Q: How does a small protein grip a surface that mixes greasy strand residues with acidic loops and lysines? That is the problem at this site on a ParE-like toxin domain protein from a type II toxin-antitoxin system of Bacillales.

The target: MDLTFSLTKKMEKLIKKLEKRQRKLVDEYENKKEIILKNPGIGKTLKGDLSEYRVYDWTIQGTGIRLAYVYYMEDNHIVFVYFGTRENFYQELGRYVN

The starting minibinder: MVEPAKKLLRKLERGEPEGNFDVILLVRGFIRRYVRDEELARRLMEVIEEYKKSSYEEFVEKFAEVLREEIEREEQ

Here is the predicted structure of the unmutated complex.
């Protein structure tokens, strides 16, 4: 089964907003998306009520960035949901998906 | 579970989720966070699975039906 992906509509809006003023951050997201598409299991699963989410993190210029996605293994499909800074990421992700 | 369930149903009935995966993640998140009864969780997950083949309105109608039964049970 071929791997496919999509973004939530909220994620699409986030990317569109960032393209105007933070193009480098969008480029980082695009690069890490490709890494995840080649290895969907690379992100670490969260704990608790967000446990269906996987998170891939990296650092750019001293700032930690995290990208959240869900991998539906039965459908071989990835949904990209949110990305942002490491600080308060869990709270921000919860707010974004609730 | 009653207040979070009522809040979820208001969001669904107003059409607040903007896309199909936004809906799926919202309702699965609700189940994970608030639904402790395994049978209720199973019934709700079945409705979510049917969403692949149904309209948003049909999904909301079925999901609300199951969840409102439980709300009434808990409010007794």
């Amino acid at each position: 089964m071929d791997l496919t992906f999509s973004l939530t509509k909220k994620m699409e809006k986030l990317i569109k907003k960032l393209e105007k003023r933070q193009r480098k951050l969008v480029d980082e997201y695009e690069n890490k998306k490709e890494i995840i598409l080649k290895n969907p299991g690379i992100g670490k699963t969260l704990k608790g009520d967000l446990s269906e989410y996987r998170v891939y993190d990296w650092t750019i210029q001293g700032t930690g960035i995290r990208l959240a996605y869900v991998y539906y293994m039965e459908d071989n499909h990835i949904v990209f949901v949110y990305f942002g800074t490491r600080e308060n990421f869990y709270q921000e992700l919860g707010r974004y998906v609730n | 579970m009653v207040e979070p369930a009522k809040k979820l149903l208001r969001k669904l009935e107003r059409g607040e989720p903007e896309g199909n995966f936004d809906v799926i993640l919202l309702v699965r998140g609700f189940i994970r966070r608030y639904v402790r009864d395994e049978e209720l969780a199973r019934r709700l997950m079945e409705v979510i699975e049917e969403y692949k083949k149904s309209s948003y309105e049909e999904f909301v109608e079925k999901f609300a039906e199951v969840l409102r039964e439980e709300i009434e049970r808990e409010e007794q």

A: It has to cover nonpolar surface while accommodating the surrounding charges. Every structure and binding effect discussed here is computed, not measured.

Q: Binder R28, in helix 2, forms a salt bridge with target E52. Does R28->I enhance predicted binding?

A: No, it diminishes it. Isoleucine only grazes target Y72, and probably lacks the reach and charge for this acidic edge.

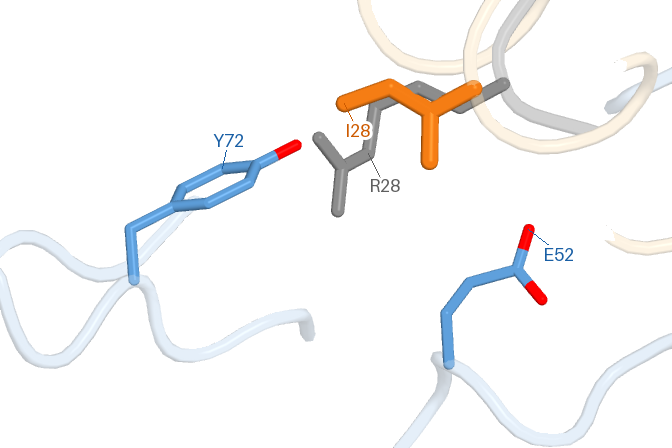
R28->I near target E52 and Y72, with the old side chain gray, the new one orange and target residues blue. Dashes in these pictures mark polar contacts in a single prediction; a bond that most other predictions lack is treated as absent in the text.

Q: In the same helix, F21 rests against target Y72, H77 and V79, while D22 hydrogen-bonds to the target backbone at K9 and K10. Keep or cut F21->W with D22->E?

A: Keep; predicted binding improves, and this becomes the working design. The pose shifts. W21 adds target S6, D75 and a hydrogen bond to H77, while E22 holds the K9 backbone and reaches target Y96. Greater reach may help, but neither substitution can take sole credit.

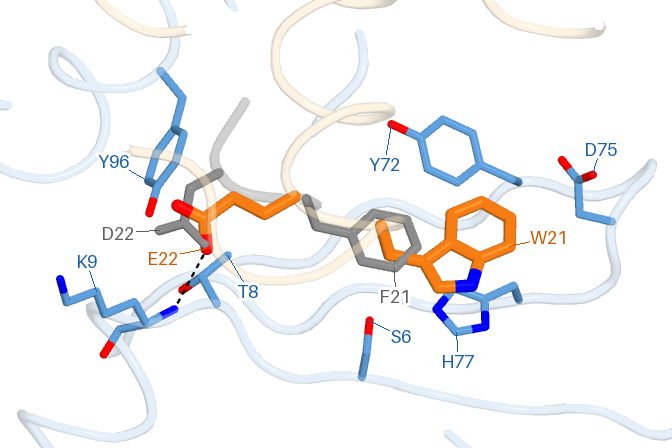
F21->W and D22->E among target S6, T8, K9, Y72, D75, H77 and Y96.

Q: Binder R33, also in helix 2, now pairs with target E52 and bonds to the backbone of D49 and Y96. Is the R33->E variant stronger or weaker?

A: Far weaker in prediction, with no reliable placement. Glutamate cannot donate those hydrogen bonds, and the acidic loop probably repels it.

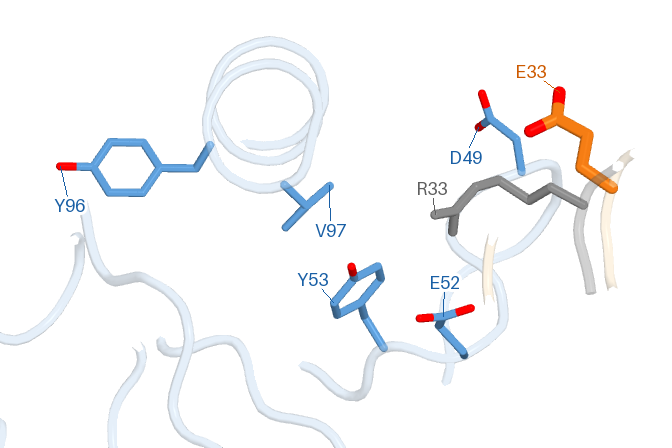
R33->E beside target D49, E52 and Y96.

Q: Binder E22 touches target K9 and Y96. True or false: E22->H would cost binding.

A: True, the predicted loss is large, and the binder finds no convincing position. A mostly neutral ring may be a poor replacement for a carboxylate accepting a backbone hydrogen bond.

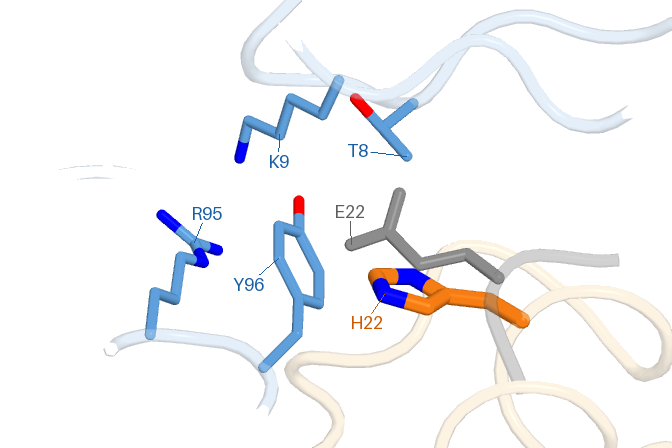
E22->H overlaid on the earlier pose, near target K9 and Y96.

Q: Binder R33 holds the acidic loop, and binder loop residue K52 pairs with target D75. Does R33->G with K52->Q enhance binding?

A: No, predicted binding falls sharply. G33 only brushes target D49, and Q52 has no lasting partner. Removing two positive charges that face acids is a likely cause, though glycine may also loosen the helix.

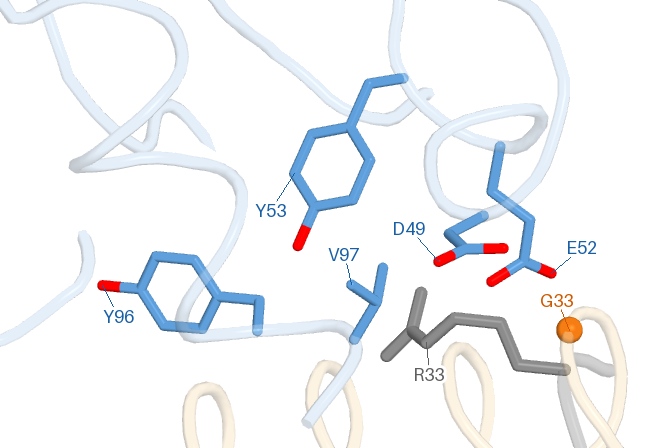
R33->G beside target D49, E52 and Y96.

Q: Binder K11, in helix 1, bonds to the target backbone at R95 and N98. What is your call on K11->N?

A: Cut; modelled binding worsens. Asparagine makes no steady contact, presumably being too short. Binder K7 picks up target N98, apparently without making up the difference.

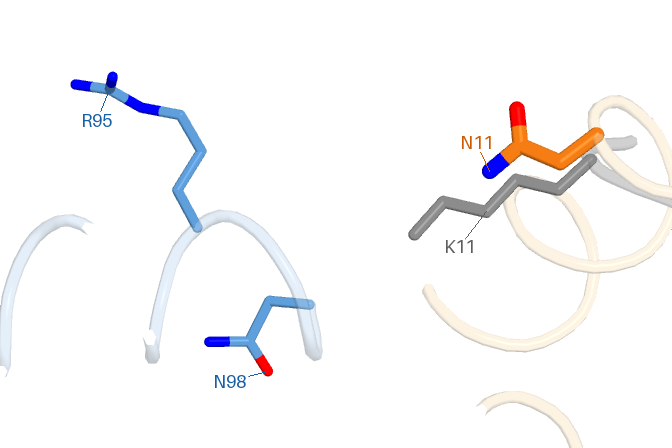
K11->N near target R95 and N98.

Q: In the working design, R28 lies against target Y72 and pairs with D75. Is R28->V stronger or weaker?

A: Much weaker, by prediction. Valine loses touch with the target, and binder W21 loses its hydrogen bond to target H77. As with isoleucine, a short, uncharged branch seems unable to replace arginine.

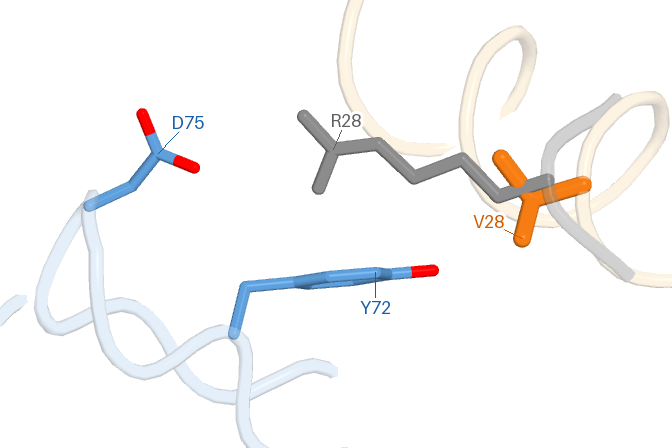
R28->V near target Y72 and D75.

Q: Binder W21 covers the target's strands, and E22 holds its K9 backbone. True or false: W21->N with E22->Y would cost binding.

A: True, a great deal of predicted binding is lost, and no dependable pose emerges. Losing the broad ring, the carboxylate or both could be responsible.

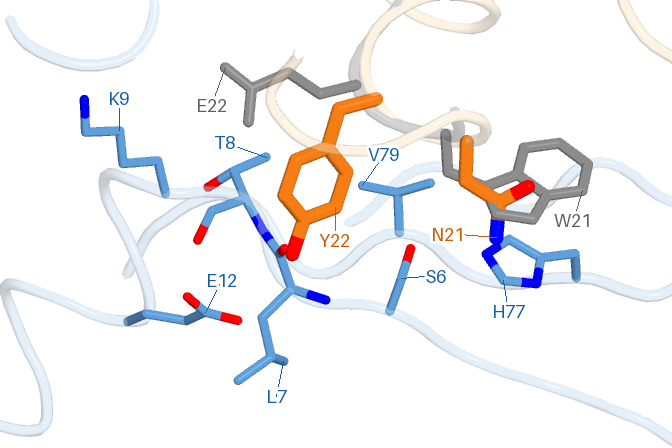
W21->N and E22->Y overlaid on the earlier pose, near target T8, K9, H77 and V79.

Q: In helix 2, binder I24 leans on target Y72, and R33 engages target D49 and E52. Does I24->M with R33->E enhance binding?

A: No, it is greatly diminished in the prediction, with no trustworthy placement. R33->E does that alone, so this says little about methionine.

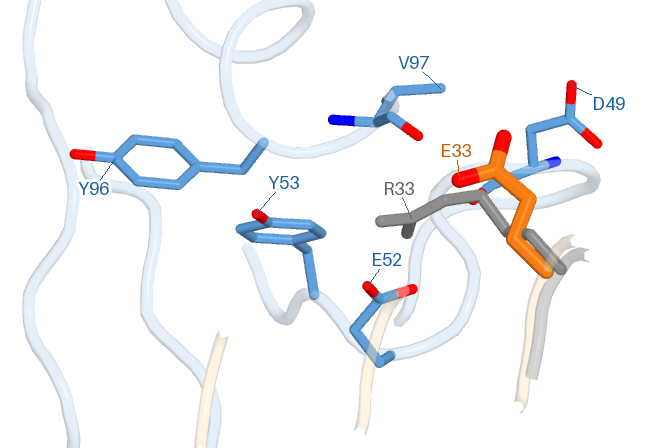
R33->E overlaid on the earlier pose, beside target D49, E52 and Y96.

Q: Binder E50, in helix 3, has no steady target contact. Keep or cut E50->R?

A: Keep; computed binding improves, and R50 joins the working design. It has no steady contact either. Elsewhere, the binder's G15 backbone gains a bond to target K9, while W21 loses target S6, V79 and its hydrogen bond to H77. These contacts do not clearly explain the gain; a change in overall charge might.

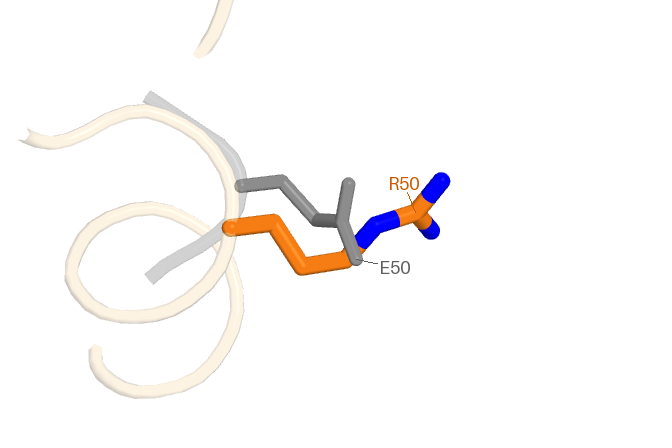
E50->R, with no target residue close enough to draw.

Q: Binder W21 now sits against target Y72, D75 and H77. Is W21->Y stronger or weaker?

A: Weaker, as modelled. Tyrosine keeps those partners, but binder R28 leaves target Y72. The larger indole may support the neighbouring packing better.

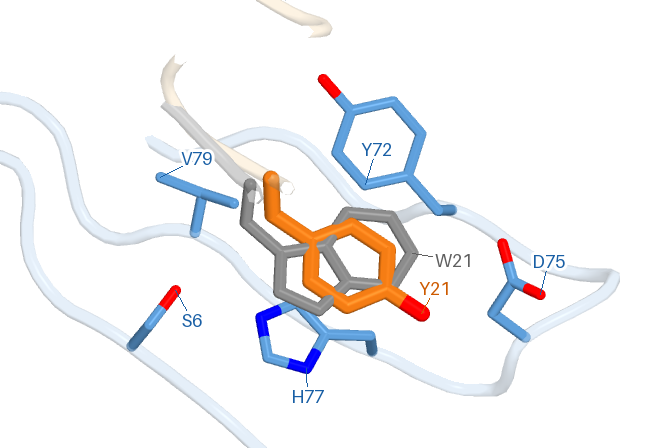
W21->Y against target Y72, D75 and H77.

Q: Binder loop residue E16 only skims target K9. True or false: E16->F would cost binding.

A: True, the expected loss is large. F16 has no stable contact, binder G15 loses its bond to target K9, and binder E18 leaves K9 and E12. The substitution may disturb the loop's position.

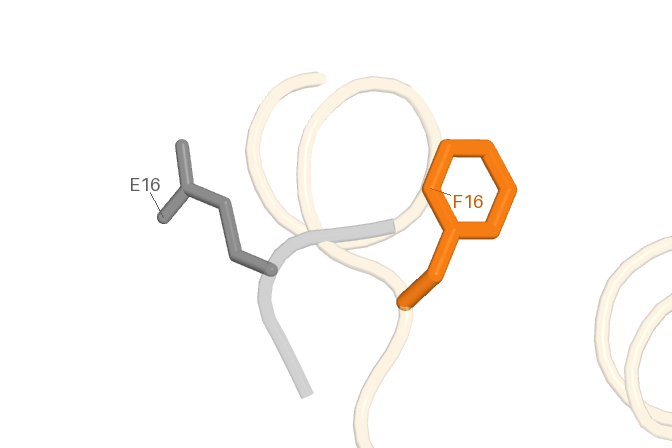
E16->F, with the old binder overlaid on the new pose and no target residue close enough to draw.

Q: At that same lightly touching position, does E16->I enhance binding?

A: No, predicted binding drops steeply. Isoleucine finds no steady partner, and the G15 bond goes again. Both hydrophobic replacements suggest that glutamate helps through loop shape or attraction to target K9.

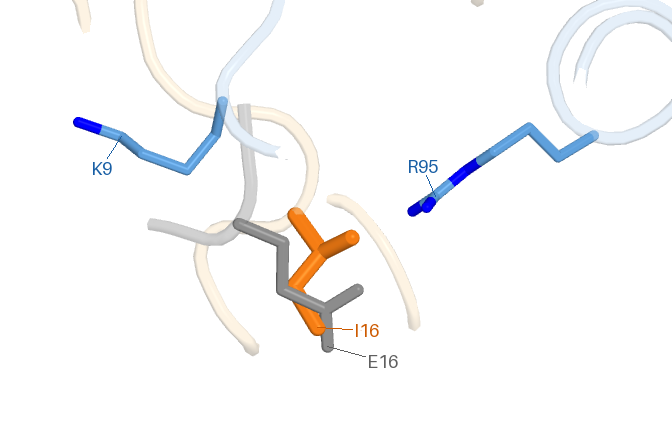
E16->I near target K9 and R95.

Q: Binder E22 now touches target T8 and bonds to Y96 and the K9 backbone. Your call on E22->K?

A: Cut; predicted binding is far worse, with no settled pose. Lysine cannot accept the backbone hydrogen bond, and nearby target lysines may repel it.

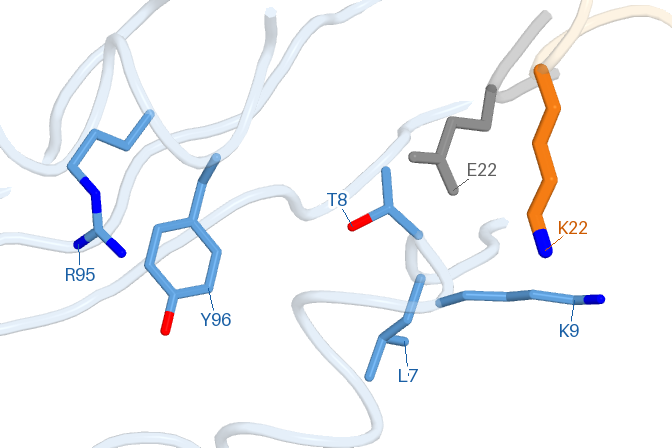
E22->K among target T8, K9 and Y96.

Q: Back at binder W21, on target Y72, D75 and H77, is W21->F stronger or weaker?

A: Far weaker in prediction. Phenylalanine keeps those partners and adds target V79, yet binder R28 again leaves Y72. Ring size may matter, though the contacts do not explain the size of the loss.

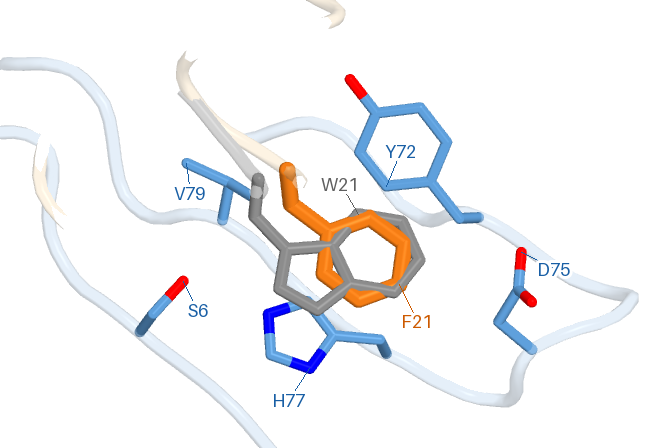
W21->F against target Y72, D75, H77 and V79.

Q: Binder loop residue E18 touches target T8, K9 and E12. True or false: E18->A would cost binding.

A: False; it gains predicted binding and enters the working design. Alanine still meets T8 and K9, and probably relieves repulsion from target E12. Binder R33 also regains its salt bridge to target E52, while R28 loses its own and the G15 bond disappears.

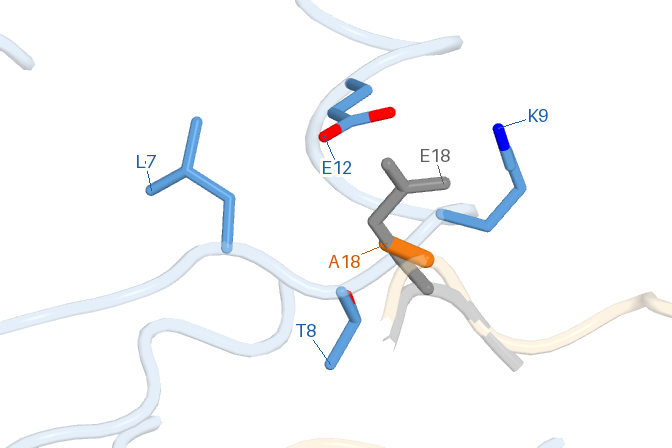
E18->A beside target T8, K9 and E12.

Q: Binder R32, in helix 2, bonds to target S51 and pairs with E52, while W21 covers target Y72, D75 and H77. Does W21->F with R32->H enhance binding?

A: No, modelled binding is greatly diminished. F21 keeps the same partners, while H32 switches to target D49. Losing the salt bridge may hurt, but W21->F is already costly alone, so histidine's share is unclear.

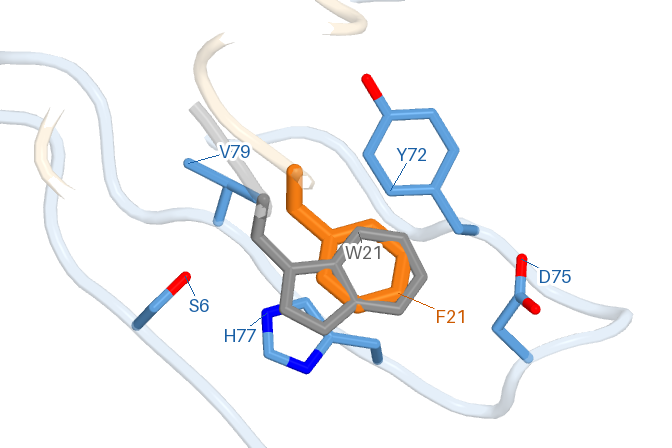
W21->F near target Y72, D75 and H77.

Q: Which design comes out best overall?

A: The one carrying E18->A, F21->W, D22->E and E50->R. It is predicted to bind far better than the start, with a confidently modelled interface.

Its sequence: MVEPAKKLLRKLERGEPAGNWEVILLVRGFIRRYVRDEELARRLMEVIERYKKSSYEEFVEKFAEVLREEIEREEQ

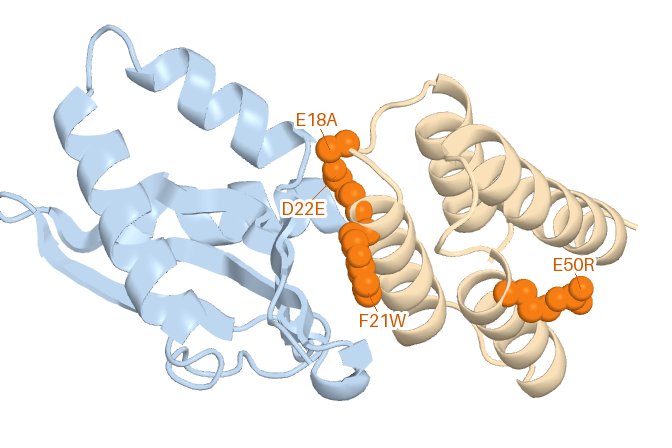
The final complex, with the target pale blue, the binder pale orange and side chains that differ from the start as orange spheres.

Q: What does this target want from a binder?

A: The predictions favor an interface carried by helix 2: tryptophan at 21 against target Y72 and H77, glutamate at 22 for the target's K9 backbone and Y96, arginine at 28 along Y72, and arginine at 33 by the acidic loop. Binder L25 and L26 supply nonpolar packing, and R32 and K52 add salt bridges, though none of these four is tested alone.

Around that core, they favor lysine at binder position 11 to reach the target's C-terminal backbone, glutamate at 16, a small neutral residue at 18 and arginine at 50. They disfavor smaller rings at 21, histidine or lysine at 22, branched hydrophobic residues at 28, an acid at 33 and hydrophobic residues at 16.